Redesigning a nanobody against a bacterial Hint domain

The target is a Hedgehog/Intein (Hint) domain-containing protein from Sphingomonas sanxanigenens.

Target sequence: MIEVLCEFRNGLRIFDAVPARFDVIKVGERDACPLLHAGEVAIYDPSDCIFAEGLIDGAIYVMEHQRPVAGMSWETFHRTGSQRVAVDRRLVCAQRSSNDRDLWFAQPLRRRFAGALQGIDPAQPENLLQSKFVGRVVGLFRPKMEA

Starting nanobody, numbered sequentially along the chain: QVQLVESGGGLVQAGDSLRLSCAASGRTYRIFPMAWFRQAPGKEREFVAAIFWRSGSTYYADSVRGRFTISKDNAKNTVNLRMNSLKSEDTAIYYCAAKVPVSSGSEREYPLKTYWGQGTQVTVSS

Predicted structure:
């Protein structure tokens, strides 16, 4: 049984063609959940969430983050001023704080893979690498199948 | 904490150019995205442009693409918005914003807080 960190059933549609204004992302193993199976293609709307303005509480988003390239410690990365980063895109659930309108949480879809979302140096969490919302997941692409 | 201080607003004529600046302070300001938003009277705040500090990637709303340029100045720790070919519909309060992961004390994995400047007025007369 897959443990899911938040509810996100509302607002997802099944598309048999990808509308021109939307983009796609393949669902990875780390993002797989009851509604989003690994290897499926999620469709997202890139248009208005680059800076998290207009986020929808409980919706699924594509989030991009940077981290030091494999083999480089966070300490070395910051001390040397390195430019060497890996760029990852993940699917997350956005949740708004009940106490602060400007505070949102980007939660992984599964607790097991929670740590893989962060571009945060665990020893110096104030030294963050770039993270951004890329777009809201609006549905899944499933081309029509003949019987 | 992140503090944002905007400057450069004013009254200009249609067709003119104007440059806004946003000074960011705080240890992490160089590694998180910064943006300009604007709010005209009676309208919702809208995205204008963003820059991602380490990559230098830029993004623009369709209404300003080709006319506005967002840039960064690492030496001055500022983000700038050069606005060319200004139109009356560009009249608004322009806000600088930064999206910063922060500690929340919750089980949530990636808390993100938006910090806003106080805004600078841009008025374009025809």
């Amino acid at each position: 049984m897959i443990e899911v960190l938040c509810e996100f059933r509302n607002g997802l549609r099944i598309f048999d063609a990808v509308p021109a204004r939307f983009d796609v992302i393949k669902v990875g193993e780390r993002d797989a959940c009851p509604l989003l199976h690994a290897g499926e293609v999620a469709i997202y709307d890139p248009s208005d969430c680059i800076f998290a303005e207009g986020l929808i509480d409980g919706a699924i988003y594509v989030m991009e983050h940077q981290r030091p390239v494999a083999g480089m410690s966070w300490e070395t990365f910051h001390r040397t001023g390195s430019q060497r980063v890996a760029v990852d895109r993940r699917l997350v659930c956005a949740q708004r704080s009940s106490n602060d309108r400007d505070l949102w949480f980007a939660q992984p879809l599964r607790r097991r893979f929670a740590g893989a979302l962060q571009g945060i140096d665990p020893a110096q969490p104030e030294n963050l690498l770039q993270s951004k919302f890329v777009g809201r997941v609006v549905g899944l692409f499933r081309p029509k199948m003949e019987a | 904490q992140v503090q944002l201080v905007e400057s450069g607003g004013g009254l200009v004529q249609a067709g003119d150019s104007l440059r806004l600046s946003c000074a960011a302070s705080g240890r992490t300001y160089r590694i998180f995205p910064m943006a300009w938003f604007r709010q005209a009277p009676g309208k919702e705040r809208e995205f204008v442009a963003a820059i991602f500090w380490r990559s230098g990637s830029t993004y623009y709303a369709d209404s300003v693409r080709g006319r506005f340029t967002i840039s960064k100045d690492n030496a001055k720790n500022t983000v700038n918005l050069r606005m060319n070919s200004l139109k009356s519909e560009d009249t608004a309060i322009y806000y600088c914003a930064a999206k910063v992961p922060v500690s929340s004390g919750s089980e949530r994995e990636y808390p993100l807080k938006t910090y806003w400047g106080q805004g600078t007025q841009v008025t374009v007369s025809s």

Every structure and binding effect here is a computer prediction, not a measurement.

Is K99L+E107D+Y110F bad news for predicted binding? All three replacements are in the binder's CDR3 loop. Lys99 rests against target Phe51 and Ala52, Glu107 has no steady partner, and Tyr110 sits among target Met63, Ala106, Gln118, Ile120 and Ser131, hydrogen bonding to Ser131 and the Ala106 backbone.

No, predicted binding rises, and this design becomes the parent sequence. Leu99 keeps Phe51, and Asp107 forms a backbone hydrogen bond with target Gly115. Phe110 gives up Gln118 and the Ser131 hydrogen bond but adds target His65 and Leu117. Less polar side chains plausibly suit these greasy patches, though no single replacement can take the credit.

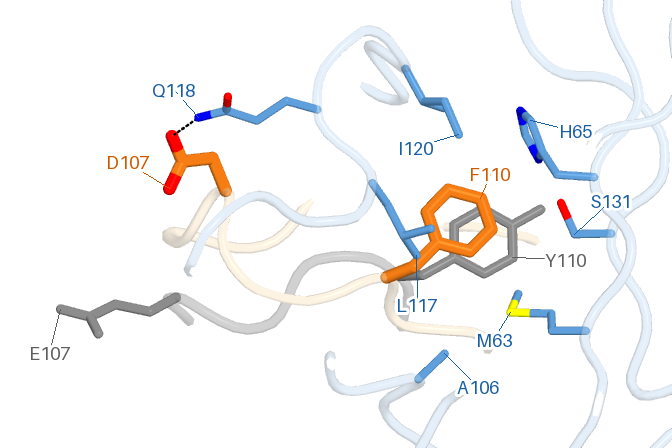
Y110F and E107D with target Met63, His65, Ala106 and Leu117, showing old side chains in gray, new ones in orange and target residues in blue. In every panel, a dashed line is a polar contact in that particular model; the text counts only contacts that most of the models share.

Does L112Y weaken or strengthen the modelled association? Leu112, in CDR3, nestles against target Met63 and Phe133 and pairs its backbone with target Trp104.

It weakens it sharply, leaving no reliable binding arrangement. With the backbone pinned, there is probably little room for a longer, rigid ring with a polar tip.

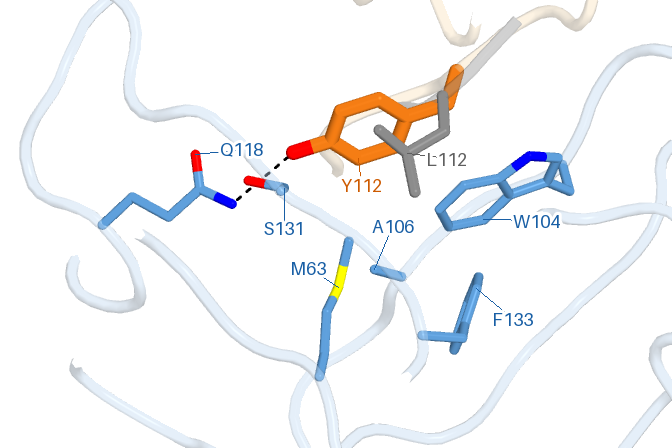
L112Y with target Met63, Trp104 and Phe133.

If we introduce P33E+G105S, should we expect improvement? Pro33, in CDR1, leans on target Phe51, while Gly105, in CDR3, has no lasting contact.

No, expect a steep decline, with the binder's placement uncertain. Glutamate may fit poorly beside Phe51, or serine may restrict the loop, but this design cannot separate the two.

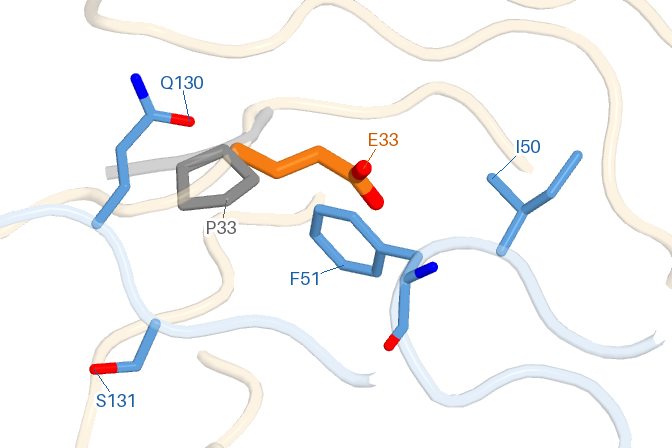
P33E laid onto the parent's pose, with target Ile50, Phe51 and Gln130.

Does S103V undermine the parent's predicted binding? Ser103, in CDR3, only grazes target Pro122 and Ala123.

No, it keeps pace, and the parent stays. Val103 meets target Pro125, and binder Pro33 picks up target Gln130. These contacts bring no clear benefit, perhaps because position 103 lies at the rim of the interface.

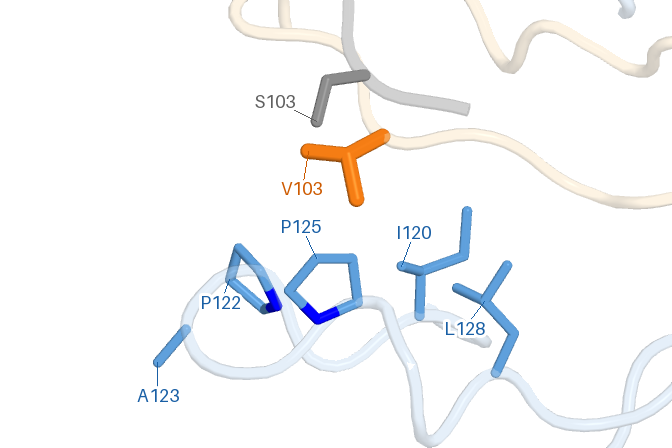
S103V with target Pro122, Ala123 and Pro125.

Does T28W+P111N+T114K spell trouble for predicted binding? Thr28, in CDR1, has no regular partner. In CDR3, Pro111 lies against target Phe105, and Thr114 shares a backbone hydrogen bond with target Asp102.

Yes, predicted binding suffers badly, and no convincing complex emerges. Losing the proline could both loosen the loop and remove a nonpolar contact, though either of the other replacements may be responsible.

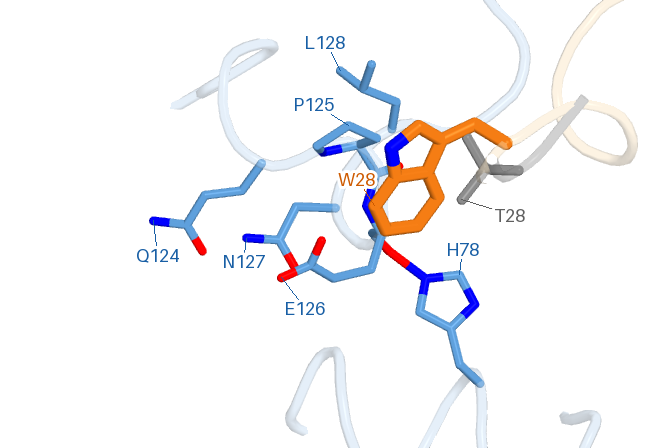
T28W laid onto the parent's pose, with target His78, Glu126 and Leu128.

Does A98Y loosen or tighten the predicted grip? Ala98, at the base of CDR3, just brushes target Phe51.

It loosens it greatly, and the model cannot settle on a placement. So faint a contact does not explain the loss. Tyrosine may crowd the nanobody's own structure where the loop emerges.

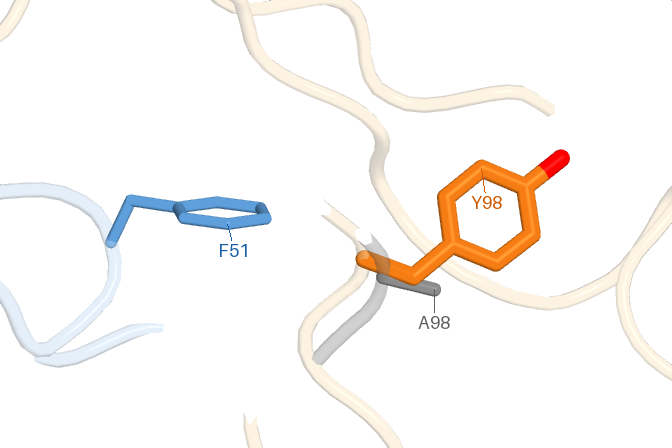
A98Y with target Phe51.

Should we expect F32Y+F52T+A98V to improve the binder? Phe32, in CDR1, touches target Leu128. Phe52, in CDR2, lies across target Gln130 and Lys132, and Ala98 again skims Phe51.

No, expect a large drop, with no dependable docking. Threonine removes a broad aromatic surface, and valine is another enlargement at position 98. Either could hurt, as could the new hydroxyl at 32.

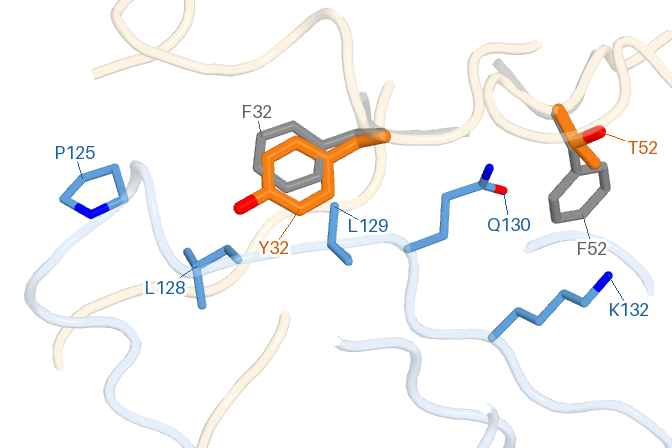
F32Y and F52T laid onto the parent's pose, with target Leu128, Gln130 and Lys132.

Does P33D+S55G erode what the parent is predicted to do well? Pro33 sits against target Phe51, and Ser55, in CDR2, makes only glancing contact with target Gln130.

No, it builds on it: predicted binding improves, and this is the new parent sequence. Asp33 still meets Phe51, while Gly55 has no steady contact. Binder Trp53 gains target Phe77 and Val85, and binder Arg54 also reaches Val85, although binder Pro101 loses target Leu128. Glycine may let CDR2 settle closer, but neither replacement is tested alone. Evidently an acid is tolerated at 33, so charge alone is unlikely to explain the P33E+G105S result.

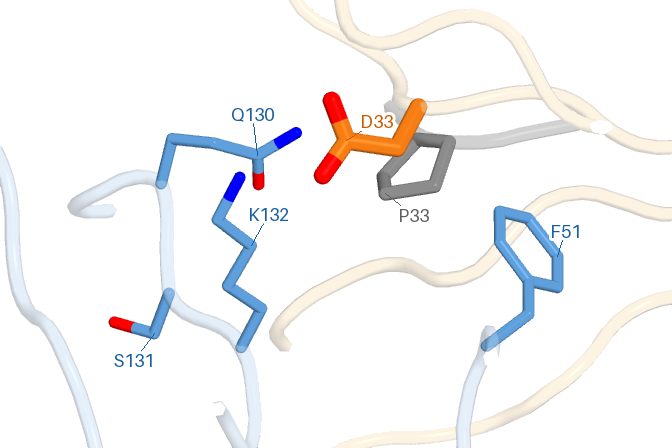
P33D with target Phe51, Gln130 and Lys132.

Is D107E bad news for predicted binding? Asp107 now rests on target Ala116, and the replacement restores the starting residue.

No, it is neutral news, and Asp107 stays. Glu107 reaches target Pro122 instead. Since either acid serves, the first design's gain probably owes more to Leu99, Phe110 or both.

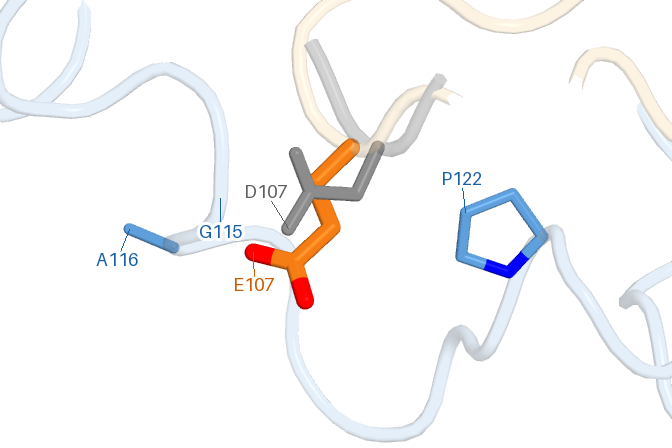
D107E with target Gly115, Ala116 and Pro122.

Does K113E weaken or strengthen the computed association? Lys113, in CDR3, forms a salt bridge with target Asp100.

It weakens it severely, and no trustworthy complex forms. Reversing the charge likely turns attraction into repulsion, especially with target Asp102 also nearby.

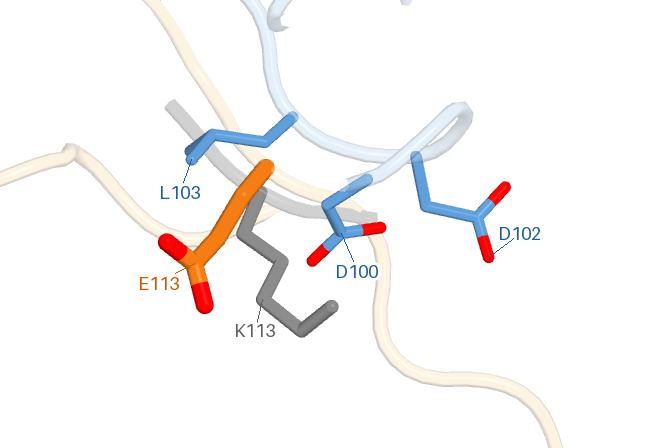
K113E laid onto the parent's pose, with target Asp100 and Asp102.

If we introduce F110N, should we expect a better binder? Phe110 fills the space among target Met63, His65, Leu117, Ile120 and Ser131, with its backbone bonded to target Ala106.

No, expect a major decline, with no well-defined binding mode. Tyrosine and phenylalanine both occupy this largely nonpolar pocket, whereas asparagine is probably too small and polar to fill it.

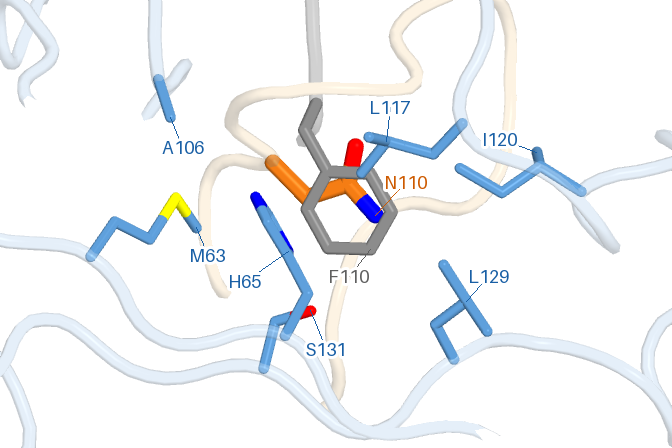
F110N laid onto the parent's pose, with target Met63, His65, Leu117 and Ile120.

Does T28F undermine the parent's modelled interface? Thr28, in CDR1, still holds no steady contact with the target.

No, it builds on it, improving predicted binding and becoming the parent sequence. Phe28 settles against target His78 and Leu128. Elsewhere, binder Ile31 gains target Phe77, and the backbones of binder Leu99 and Val102 hydrogen bond to target Gln130 and Leu129, respectively. The ring seems to cover a surface threonine leaves unused. The earlier T28W came with two other replacements, so it does not rule out aromatics here.

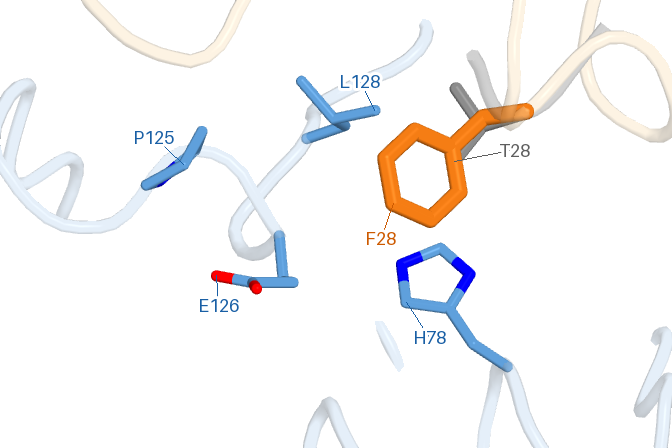
T28F with target His78 and Leu128.

Does G105R spell trouble for predicted binding? Gly105, in CDR3, remains without a consistent partner.

No, it makes little difference, and the parent is kept. Arg105 lies along target Gln118 with no evident payoff. Tolerance of so large a residue suggests an exposed position, and makes glutamate the likelier culprit in P33E+G105S, although that design had a different parent.

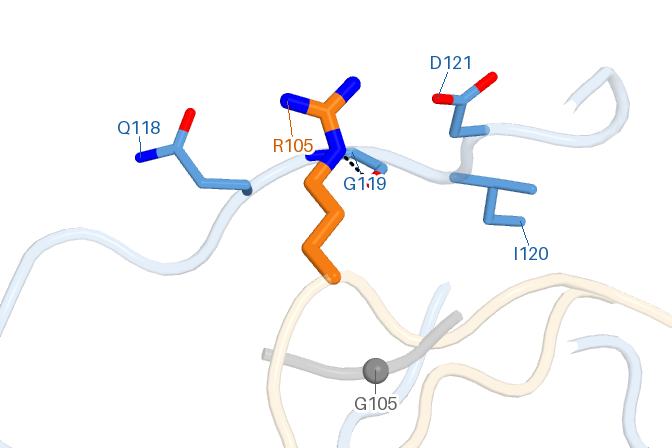
G105R with target Gln118, Ile120 and Asp121.

Does F28Y+A50F+Y59L weaken or strengthen the predicted association? Phe28 covers target His78 and Leu128. In CDR2, Ala50 lightly touches target Ile50 and Phe51, and Tyr59 rests on that same Ile50.

It weakens it greatly, despite several new contacts. Tyr28 keeps both partners, adds target Trp74 and hydrogen bonds to target Glu75. Binder Phe50 meets target Phe51, binder Asp33 forms a salt bridge with target Lys132, and binder Arg54 reaches target Gln83. However, neither Leu59 nor binder Phe47 holds target Ile50. Uncovering that residue, or crowding Phe51, may outweigh the gains, but the contacts do not settle it.

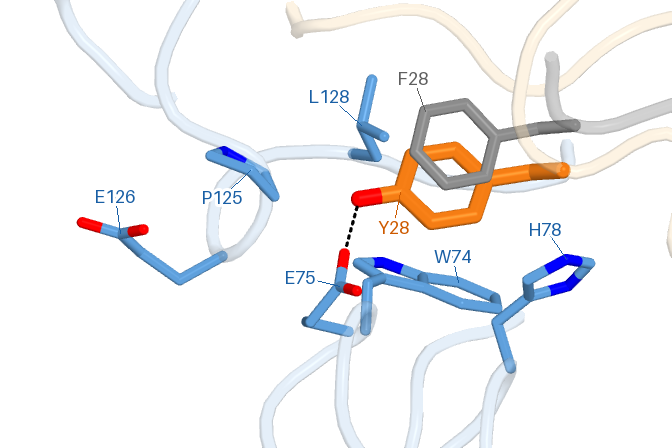
F28Y with target Trp74, Glu75, His78 and Leu128.

Should we expect M34W+W53V to improve binding? Met34, in CDR1, scarcely meets target Phe51. Trp53, in CDR2, lies against target Phe77 and Val85 and hydrogen bonds to target Gln66.

No, expect a large decline, with the binder shifting position. Trp34 still only skims Phe51, and Val53 merely grazes target Gln130. Binder Phe28 loses His78 and Leu128, and binder Arg30 loses its hydrogen bond to the Phe77 backbone. New contacts from binder Tyr29, Phe32 and Thr114 do not compensate. Valine probably cannot replace the tryptophan's broad ring and hydrogen bond, though bulk at 34 may also distort the fold.

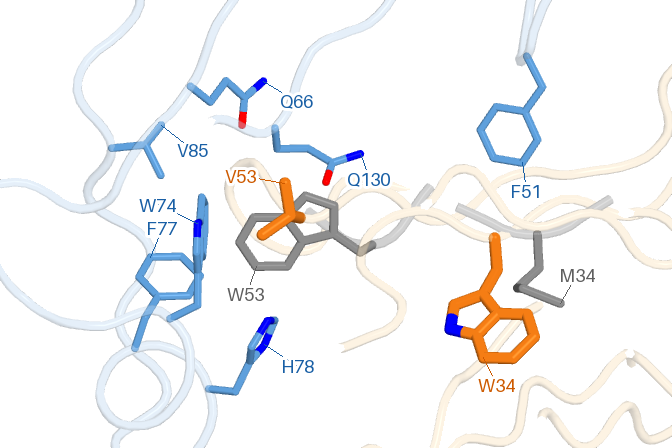
W53V and M34W with target Phe51, Gln66, Phe77 and Val85.

The best design overall carries T28F+P33D+S55G+K99L+E107D+Y110F. It is predicted to bind far better than the starting nanobody, with a confidently modelled interface.

Final sequence: QVQLVESGGGLVQAGDSLRLSCAASGRFYRIFDMAWFRQAPGKEREFVAAIFWRGGSTYYADSVRGRFTISKDNAKNTVNLRMNSLKSEDTAIYYCAALVPVSSGSDREFPLKTYWGQGTQVTVSS

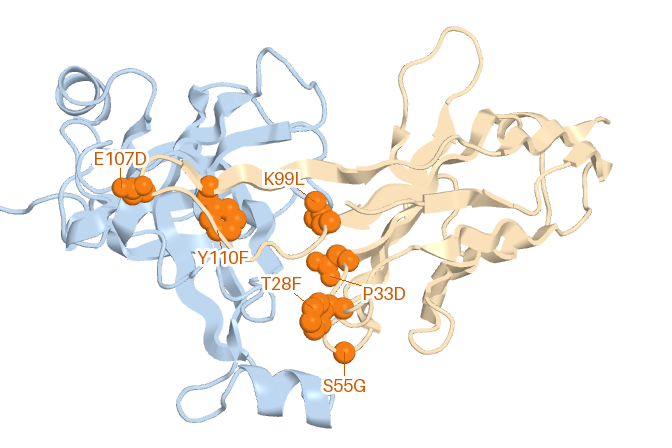
The whole final complex, with the target in pale blue, the binder in pale orange and side chains that differ from the start as orange spheres.

The predictions favor a binder whose CDR3 pairs its backbone with target Asp102, Trp104 and Ala106 while presenting three well-matched side chains. These are an aromatic at 110 beside target Met63 and His65, leucine at 112 against target Met63 and Phe133, and a positive charge at 113 facing target Asp100.

They also favor phenylalanine at binder position 28 over target His78 and Leu128. Less certainly, since the evidence comes from combined replacements, they favor tryptophan at 53 against target Phe77 and Val85, aromatics at 52 and 59 near target Phe51 and Ile50, leucine at 99, proline at 111, and the pairing of Asp33 with Gly55.

The things to avoid, by these predictions, are extra bulk at 98 or 112, a small polar residue at 110 and an acid at 113. Binder positions 103, 105 and 107 accept the single replacements tried, but their new contacts bring no predicted gain.